# Reading substitutions in a minibinder against a Bacillales DNA-binding protein

A helical tryptophan, with isoleucine, leucine and methionine side chains nearby, is the landmark of this site on a DNA-binding protein from Bacillales. The site continues across strands and loops bearing aromatic and acidic residues, and a 67-residue minibinder with three helices is modelled against both regions.

Target sequence: MKPVHEDETKMLMQSVGCNLRKLRKERKLSLEELAALTGVSKLTLGNIERGDTNPTIGMMWKISKQLEVPLMALLKPGNAVSISRAGEGPKYDSDHPGWTLEPMFSDVREKLEMHRAYVQPHTVYIPENHHAGTIEIVTVMAGSIELTIGEKTYSLQTFDSIQFSATESHRYHNAGGEEAVLHLTMCYP

Starting binder: RLKFSSPGALRRATEALERALQRVFEADPELSIAEAFRRLSERYETPFGTPPSYDALGMHFAQEERQ

In silico complex, binder last:
Amino acid sequence: MKPVHEDETKMLMQSVGCNLRKLRKERKLSLEELAALTGVSKLTLGNIERGDTNPTIGMMWKISKQLEVPLMALLKPGNAVSISRAGEGPKYDSDHPGWTLEPMFSDVREKLEMHRAYVQPHTVYIPENHHAGTIEIVTVMAGSIELTIGEKTYSLQTFDSIQFSATESHRYHNAGGEEAVLHLTMCYP
Amino acid sequence: RLKFSSPGALRRATEALERALQRVFEADPELSIAEAFRRLSERYETPFGTPPSYDALGMHFAQEERQ
């Protein structure tokens, strides 16, 4: 049986390797060119890209600075399959009872976030306005929801989806007697 | 419980996690990245005893900065 820490380290190294290779290819750099840019040997960079080494935080920081990306662009899982399992993530309550968020995915590079919302019966929730250019997509995964955007109210049943400008005032209302589960996707400019 | 914040909360959480990692780098630049994350994760317990996701960890540090 493998120790849990070794499995987590291996997965992190594979993610780092995939991210580094992707960033290098996007910039059309050979390993030799990346080595010259970062001051890290070609052999070491190759080992990192294959997931064969566990580099220091200082080395990763140096690479990120030379590629002019945030360190997290190298460290977050990128091209690997990622699963968000309902109920297993941390949950964040709003100031209003009955509205709870569970983060699903966040992709800084693609400027999107995805959350599960658990909306208790009879809950009304009014989110803060989003930045200009933000698009919100809401899909009902269980139950039903009323969504008011501006002066119009839309009734959404299970599996319905709606896309709208999140800069408009909007309001959620679970008028039903059962918990509603929503997938919320935010797309930023 | 952490509070849902304004729009861009996950982006700000990612930035907060990066600042936390920067502090680890400044203290011990020879630490491996796996150990750096382990140290940050030790300050946060999930209800299931599993390590927090990067998003959860970032939201934790973003909340600490607001306090």
């Amino acid at each position: 049986m493998k120790p849990v820490h070794e499995d987590e380290t291996k997965m992190l190294m594979q993610s780092v390797g995939c991210n580094l290779r992707k960033l290098r290819k996007e910039r059309k750099l050979s390993l030799e060119e990346l080595a010259a840019l970062t001051g890290v040997s070609k052999l070491t960079l190759g080992n990192i890209e294959r997931g064969d080494t566990n580099p220091t935080i200082g080395m990763m920081w140096k690479i990120s600075k030379q590629l002019e990306v945030p360190l997290m662009a190298l460290l977050k899982p990128g091209n690997a399959v990622s699963i968000s399992r309902a109920g297993e993530g941390p949950k964040y309550d709003s100031d209003h009872p009955g509205w709870t968020l569970e983060p699903m995915f966040s992709d800084v590079r693609e400027k999107l976030e995805m959350h599960r919302a658990y909306v208790q019966p009879h809950t009304v929730y009014i989110p803060e306005n989003h930045h200009a250019g933000t698009i919100e997509i809401v899909t009902v995964m269980a139950g039903s929801i009323e969504l008011t955007i501006g002066e119009k109210t839309y009734s959404l049943q299970t599996f319905d989806s709606i896309q709208f400008s999140a800069t408009e005032s909007h309001r959620y209302h679970n008028a039903g007697g059962e918990e509603a589960v929503l997938h919320l996707t935010m797309c930023y400019p | 419980r952490l509070k849902f914040s304004s729009p861009g909360a996950l982006r700000r959480a990612t930035e907060a996690l990066e600042r936390a990692l920067q502090r680890v780098f400044e203290a011990d630049p020879e630490l491996s990245i796996a150990e750096a994350f382990r140290r940050l994760s030790e300050r946060y317990e999930t209800p299931f005893g599993t390590p927090p996701s990067y998003d959860a960890l970032g939201m934790h540090f973003a909340q600490e900065e607001r306090q």

All structures and binding effects here are computed, not measured. Each mutant carries substitutions in the binder and is compared with the parent sequence, meaning the best design up to that point.

## 1. p.Phe4Leu

Problem: What follows when leucine replaces phenylalanine in the binder's N-terminal loop?

Solution: Predicted affinity holds steady, and the parent sequence stays. Phe4 touches target Leu101 and forms a backbone hydrogen bond with target Asp93. Leucine gives up both to lie against target Tyr92, an alternative contact that may offset the loss.

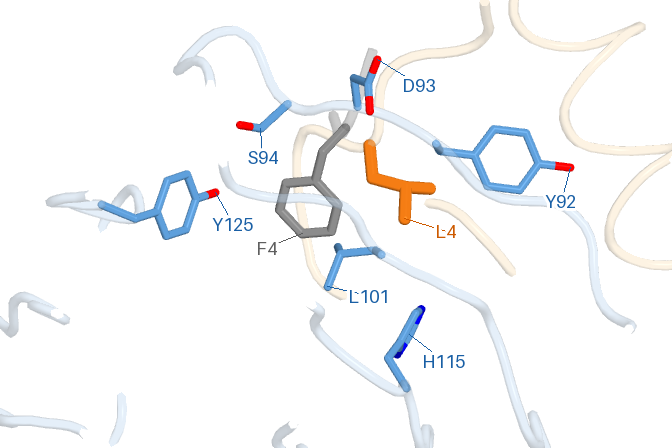
Binder p.Phe4Leu, with the old side chain gray, the new one orange, and target residues including Tyr92, Asp93 and Leu101 blue. Dashes in these pictures mark polar contacts in a single prediction; some don't hold up in repeat predictions, and the text doesn't count them.

## 2. p.Phe4Asn

Problem: How does a small polar amide fare at the same position?

Solution: Predicted binding is essentially unchanged, and the substitution is not kept. Asn4 finds no lasting partner, while binder Arg1 and Leu2 lose contacts with target Asp93 and Tyr92, respectively. The contacts do not explain why these losses are tolerated.

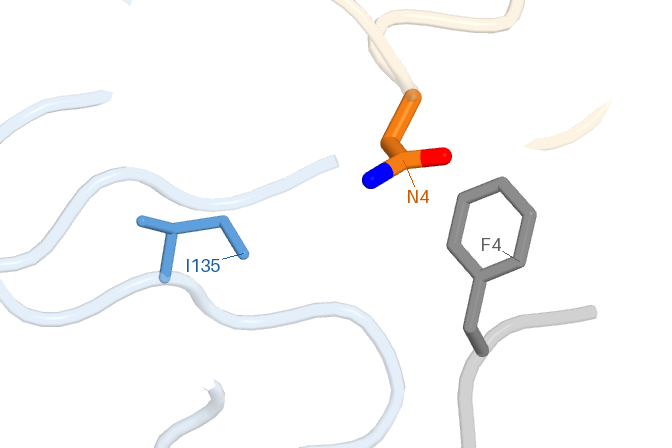
Binder p.Phe4Asn with target Ile135, the old binder overlaid on the new pose.

## 3. p.Leu31Val

Problem: What does a shorter, branched side chain do in the loop before binder helix 2?

Solution: It is expected neither to help nor to hurt, so the parent sequence stands. Valine preserves the backbone hydrogen bond to target Ile57 and rests against that residue, while binder Val24 ceases to. The hydrophobic contact seems simply to change hands.

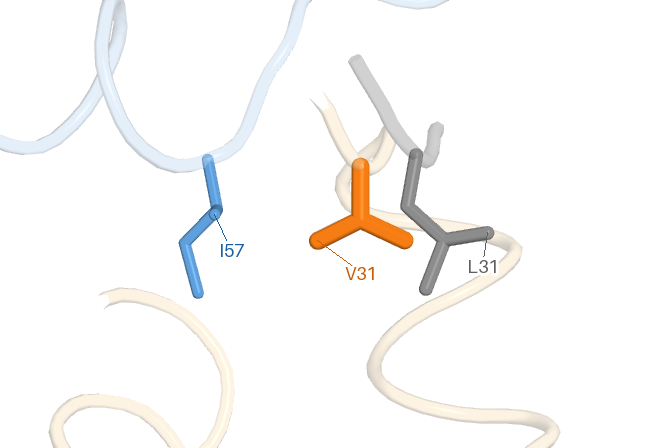
Binder p.Leu31Val beside target Ile57.

## 4. p.Ile33Val

Problem: Does trimming a carbon from this helix 2 side chain matter?

Solution: The modelled interface fares about the same, and isoleucine stays. Valine retains the backbone hydrogen bond to target Pro55 and contact with target Leu12, Ile57 and Met60. It trades packing against target Met13 and Pro55 for Leu75, suggesting that this hydrophobic patch accepts either shape.

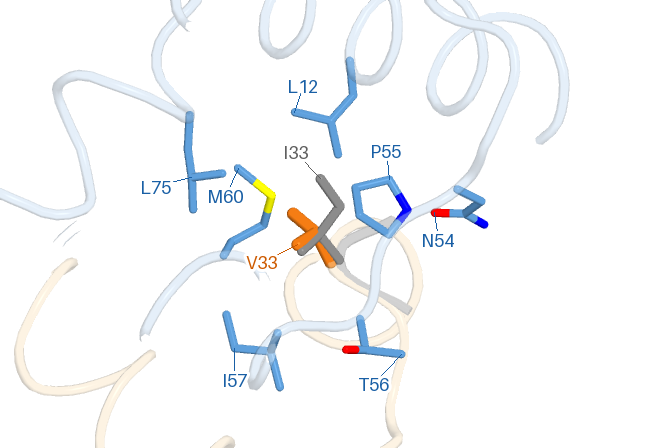
Binder p.Ile33Val among target residues including Leu12, Pro55, Ile57, Met60 and Leu75.

## 5. p.Phe37Leu

Problem: What happens when an aromatic ring on helix 2 gives way to leucine?

Solution: Predicted affinity rises, and this mutant becomes the parent sequence. Phe37 reaches target Leu12, Met72 and Leu75, whereas leucine meets only Leu12. Elsewhere, binder Glu18 gains a hydrogen bond to the target's Met72 backbone, and binder Ser5 meets target Ser94. The smaller side chain may let the surrounding binder settle more favorably.

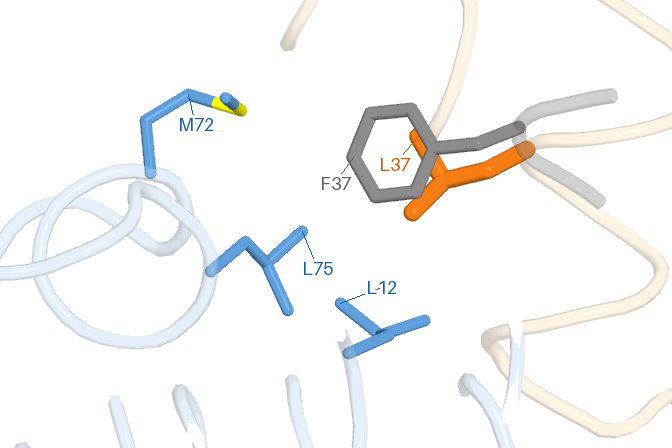
Binder p.Phe37Leu with target Leu12, Met72 and Leu75.

## 6. p.Pro29Leu + p.Arg38Lys

Problem: What results from replacing a loop proline and exchanging basic residues on helix 2?

Solution: The pair is predicted to destabilize the complex severely and is discarded. Pro29 makes a backbone hydrogen bond with target Gly58, but Leu29 only grazes target Thr56. Lys38 makes fuller contact with target His5 than arginine does. Losing proline's rigidity is a plausible cause, although neither substitution is tested alone.

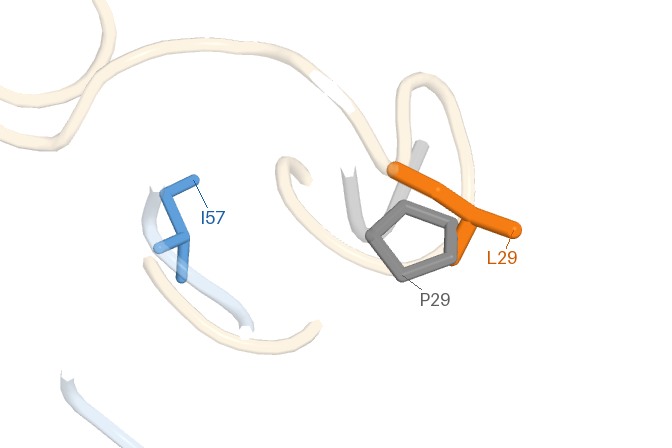
Binder p.Pro29Leu near target Ile57.

## 7. p.Gly8Lys

Problem: How does helix 1 respond to a long, charged side chain in place of glycine?

Solution: The substitution is expected to hurt and is not carried forward. The Gly8 backbone hydrogen-bonds to target Glu113, while Lys8 has no consistent partner. The binder repositions, and its N-terminal loop loses contacts with target Tyr92, Asp93 and Asp95. Glycine's small size may permit the original fit.

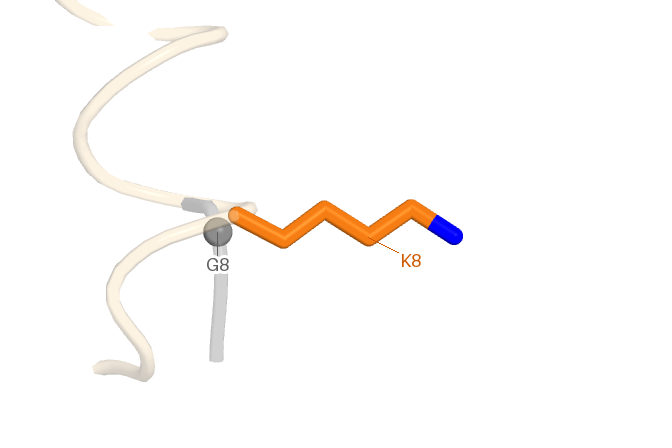
Binder p.Gly8Lys, the old binder overlaid on the new pose, with no target residue close enough to draw.

## 8. p.Leu37Phe + p.Met59Arg

Problem: What if phenylalanine returns to helix 2 while arginine enters helix 3?

Solution: Predicted affinity falls sharply, so the parent sequence remains. Phe37 loses leucine's contact with target Leu12, and Arg59 merely brushes target Tyr92, against which methionine sits. The binder's backbone hydrogen bonds to target Asp93 also disappear. Mutant 5 suggests that phenylalanine contributes to the decline, and a charge may suit the tyrosine ring poorly here, but arginine's share is unresolved.

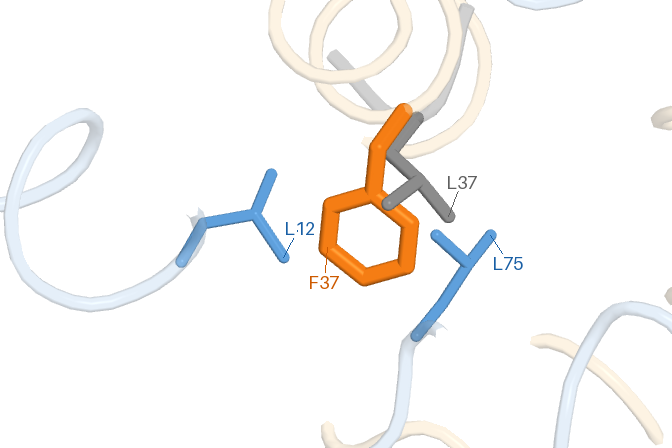
Binder p.Leu37Phe with target Leu12 and Leu75.

## 9. p.Leu17Phe + p.Glu18Ile

Problem: How does a more hydrophobic middle of helix 1 fare?

Solution: The modelled interface deteriorates greatly, and both substitutions are dropped. Binder residue 17 touches target Met72 either way. Ile18 contacts target Trp61 and Met72 but cannot reproduce glutamate's hydrogen bonds to the target backbone at Leu71 and Met72. That backbone probably needs a polar partner despite its hydrophobic surroundings, though the bulk of Phe17 could also matter.

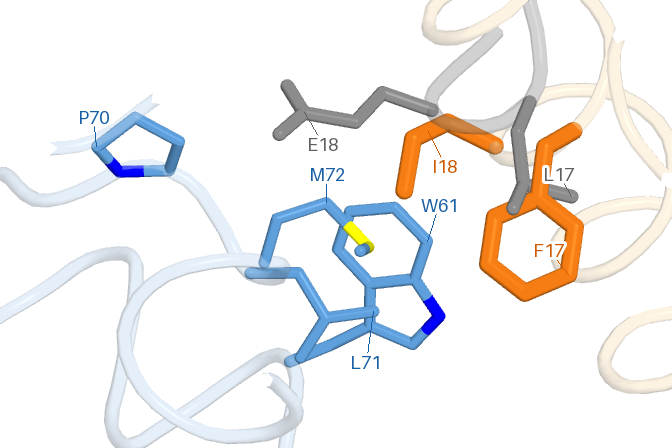
Binder p.Leu17Phe + p.Glu18Ile with target Trp61, Pro70, Leu71 and Met72.

## 10. p.Arg1Asp + p.Val24Lys

Problem: What comes of reversing the first residue's charge and adding lysine to helix 1?

Solution: The combination is predicted to impair binding and is set aside. Arg1's faint contact with target Asp93 vanishes, as do the backbone hydrogen bonds from binder Leu2 and Phe4. Lys24 scarcely reaches target Ile57, which valine lies against. Repulsion between aspartates, poorer hydrophobic packing, or both could be responsible.

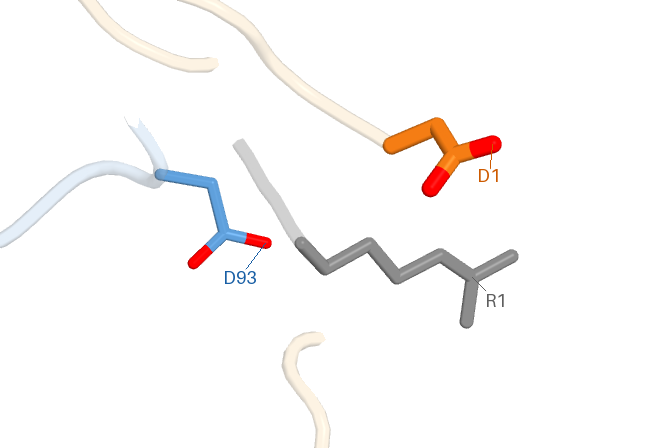
Binder p.Arg1Asp with target Asp93.

## 11. p.Leu10Gln

Problem: What is the effect of exchanging this helix 1 leucine for a polar residue?

Solution: Predicted affinity falls, and leucine is retained. Leu10 rests on target His115, whereas glutamine hydrogen-bonds to target Ser106 and touches Val108. The binder moves, losing backbone bonds to target Asp93 and a salt bridge to target Asp95. The new hydrogen bond apparently fails to repay that disruption.

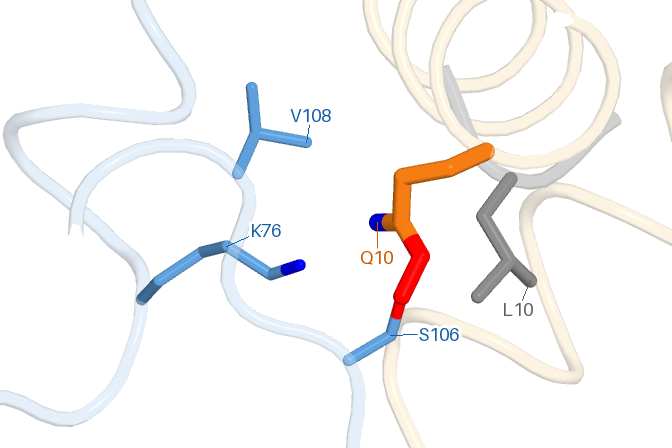
Binder p.Leu10Gln with target Lys76, Ser106 and Val108, the old binder overlaid on the new pose.

## 12. p.Pro52Glu

Problem: What happens when glutamate replaces a proline early in helix 3?

Solution: It is predicted to stabilize the complex and joins the parent sequence. Pro52 has no persistent partner, but Glu52 leans on target Pro90. Hydrogen bonds also appear from binder Ser5, Ala34 and Phe48 to target Asp95, Asn54 and Glu8, respectively, although binder Lys3 loses its salt bridge. Added reach or relief from proline's backbone constraint may explain the gain.

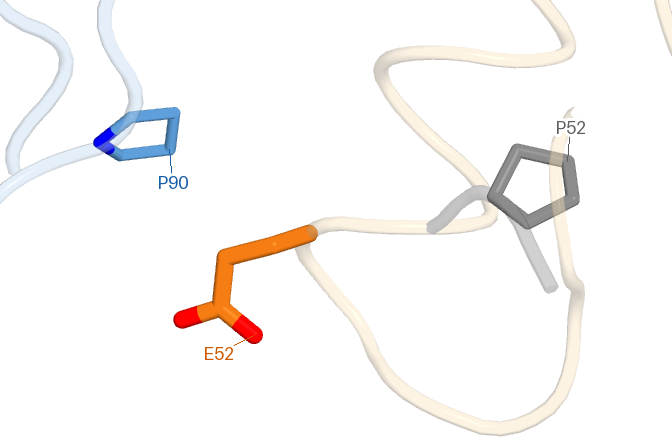
Binder p.Pro52Glu with target Pro90, the old binder overlaid on the new pose.

## 13. p.Glu52Phe

Problem: How does an aromatic ring compare with the acid at this position?

Solution: No appreciable change in binding is predicted, so glutamate stays. Phenylalanine also lies against target Pro90, which suggests that the benefit at binder position 52 does not depend on negative charge.

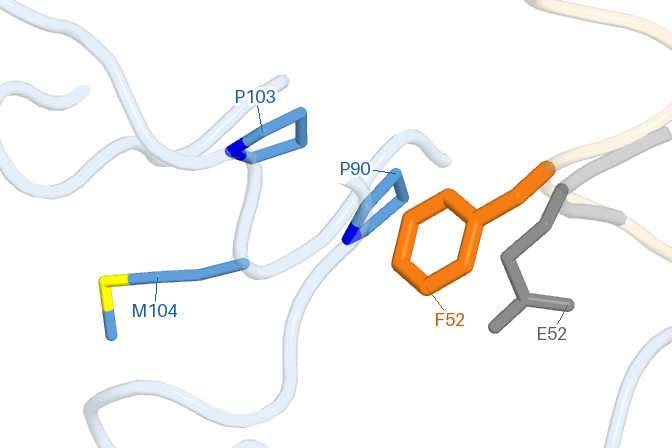
Binder p.Glu52Phe with target Pro90, Pro103 and Met104.

## 14. p.Leu31Asp + p.Arg66His

Problem: What follows from an acid before helix 2 and a histidine late in helix 3?

Solution: Together they are expected to hurt, and neither is kept. Asp31 maintains the backbone hydrogen bond to target Ile57, but His66 loses arginine's salt bridge with target Glu128. Binder Leu21 also parts from Ile57. Either the missing ion pair or a charge beside the hydrophobic patch might account for the result.

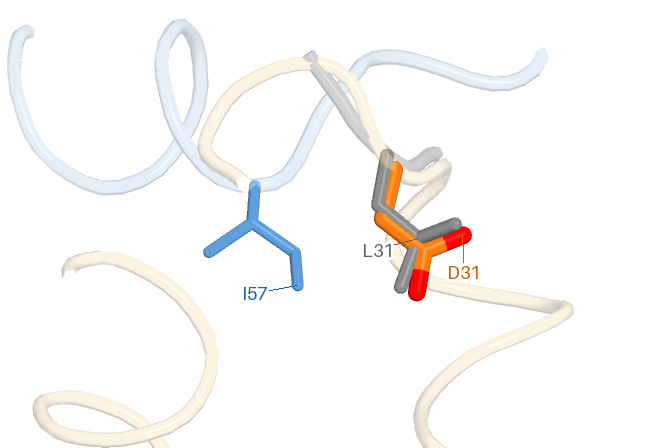
Binder p.Leu31Asp beside target Ile57.

## 15. p.Arg11Ile + p.Glu52Gln

Problem: What does removing a charge from each of helices 1 and 3 do?

Solution: Predicted affinity stays level, leaving the parent sequence in place. Ile11 keeps the backbone hydrogen bond to target Glu113 and contact with target Tyr188, though it loses His131. Gln52 still meets target Pro90. Neither charge appears essential, unless opposing effects cancel.

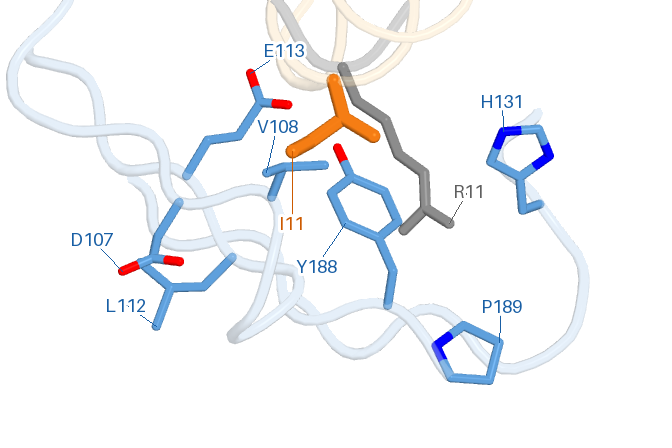
Binder p.Arg11Ile with target residues including Glu113, His131 and Tyr188.

## 16. p.Lys3Glu + p.Phe4Leu

Problem: How does leucine at loop position 4 fare alongside a neighboring charge reversal?

Solution: The modelled interface improves, and both substitutions are adopted. Leu4 keeps phenylalanine's contacts with target Tyr92, Leu101 and His115 and the backbone bond to Asp93, losing Pro103. Lys3 touches target Asp95, so Glu3 brings like charges together, which is normally unfavorable. However, binder Ser5 gains hydrogen bonds to target Ser94 and the Asp95 backbone, suggesting a better-seated loop. Leucine alone is neutral in mutant 1, but in a different parent sequence, so neither substitution can take sole credit.

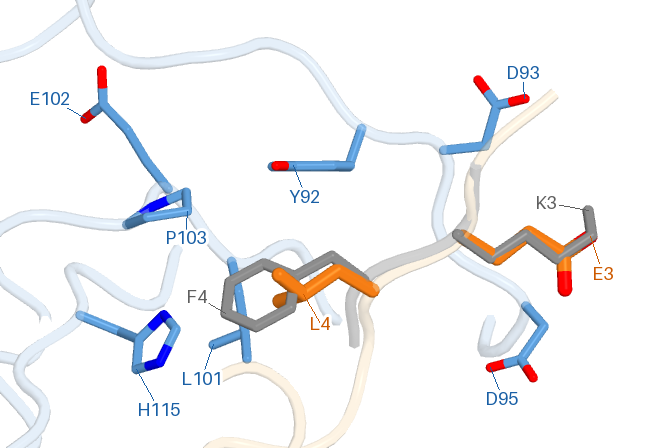
Binder p.Lys3Glu + p.Phe4Leu with target residues including Tyr92, Asp93, Asp95, Leu101 and His115.

## What this target wants from a binder

The best design overall is mutant 16, which carries p.Lys3Glu + p.Phe4Leu + p.Phe37Leu + p.Pro52Glu and is predicted to bind far better than the starting binder.

Final binder: RLELSSPGALRRATEALERALQRVFEADPELSIAEALRRLSERYETPFGTPESYDALGMHFAQEERQ

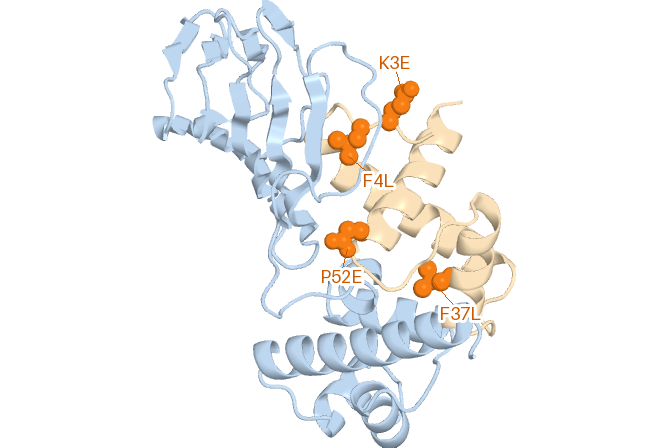
The whole final complex, with the target pale blue, the binder pale orange, and side chains that differ from the start as orange spheres.

On the target's helical region, the predictions favor hydrophobic binder residues at positions 17, 21, 24, 25 and 33, covering target Leu12, Ile57, Leu71 and Met72. Among them, binder Glu18 supplies a polar partner for exposed target backbone. Leucine is preferred to phenylalanine at binder position 37, while valine is tolerated at 31 or 33. The backbones of binder residues 29, 31 and 33 fasten to target Gly58, Ile57 and Pro55.

Across the strands and loops, the predictions favor binder Leu2 and Leu4 pairing their backbones with target Asp93, supported by a hydrogen-bonding Ser5, a small Gly8 and a hydrophobic Leu10. Binder Glu3 is favored in company with Leu4. Position 52 does well with varied side chains that reach target Pro90, while binder Asp55 pairs with target Lys76 and binder Met59 covers target Tyr92.

The predictions argue against lysine at binder position 8 and glutamine at 10. With less certainty, because the evidence comes from paired substitutions, they also discourage replacing Glu18 or Pro29 and placing charges at positions 24, 31 or 59.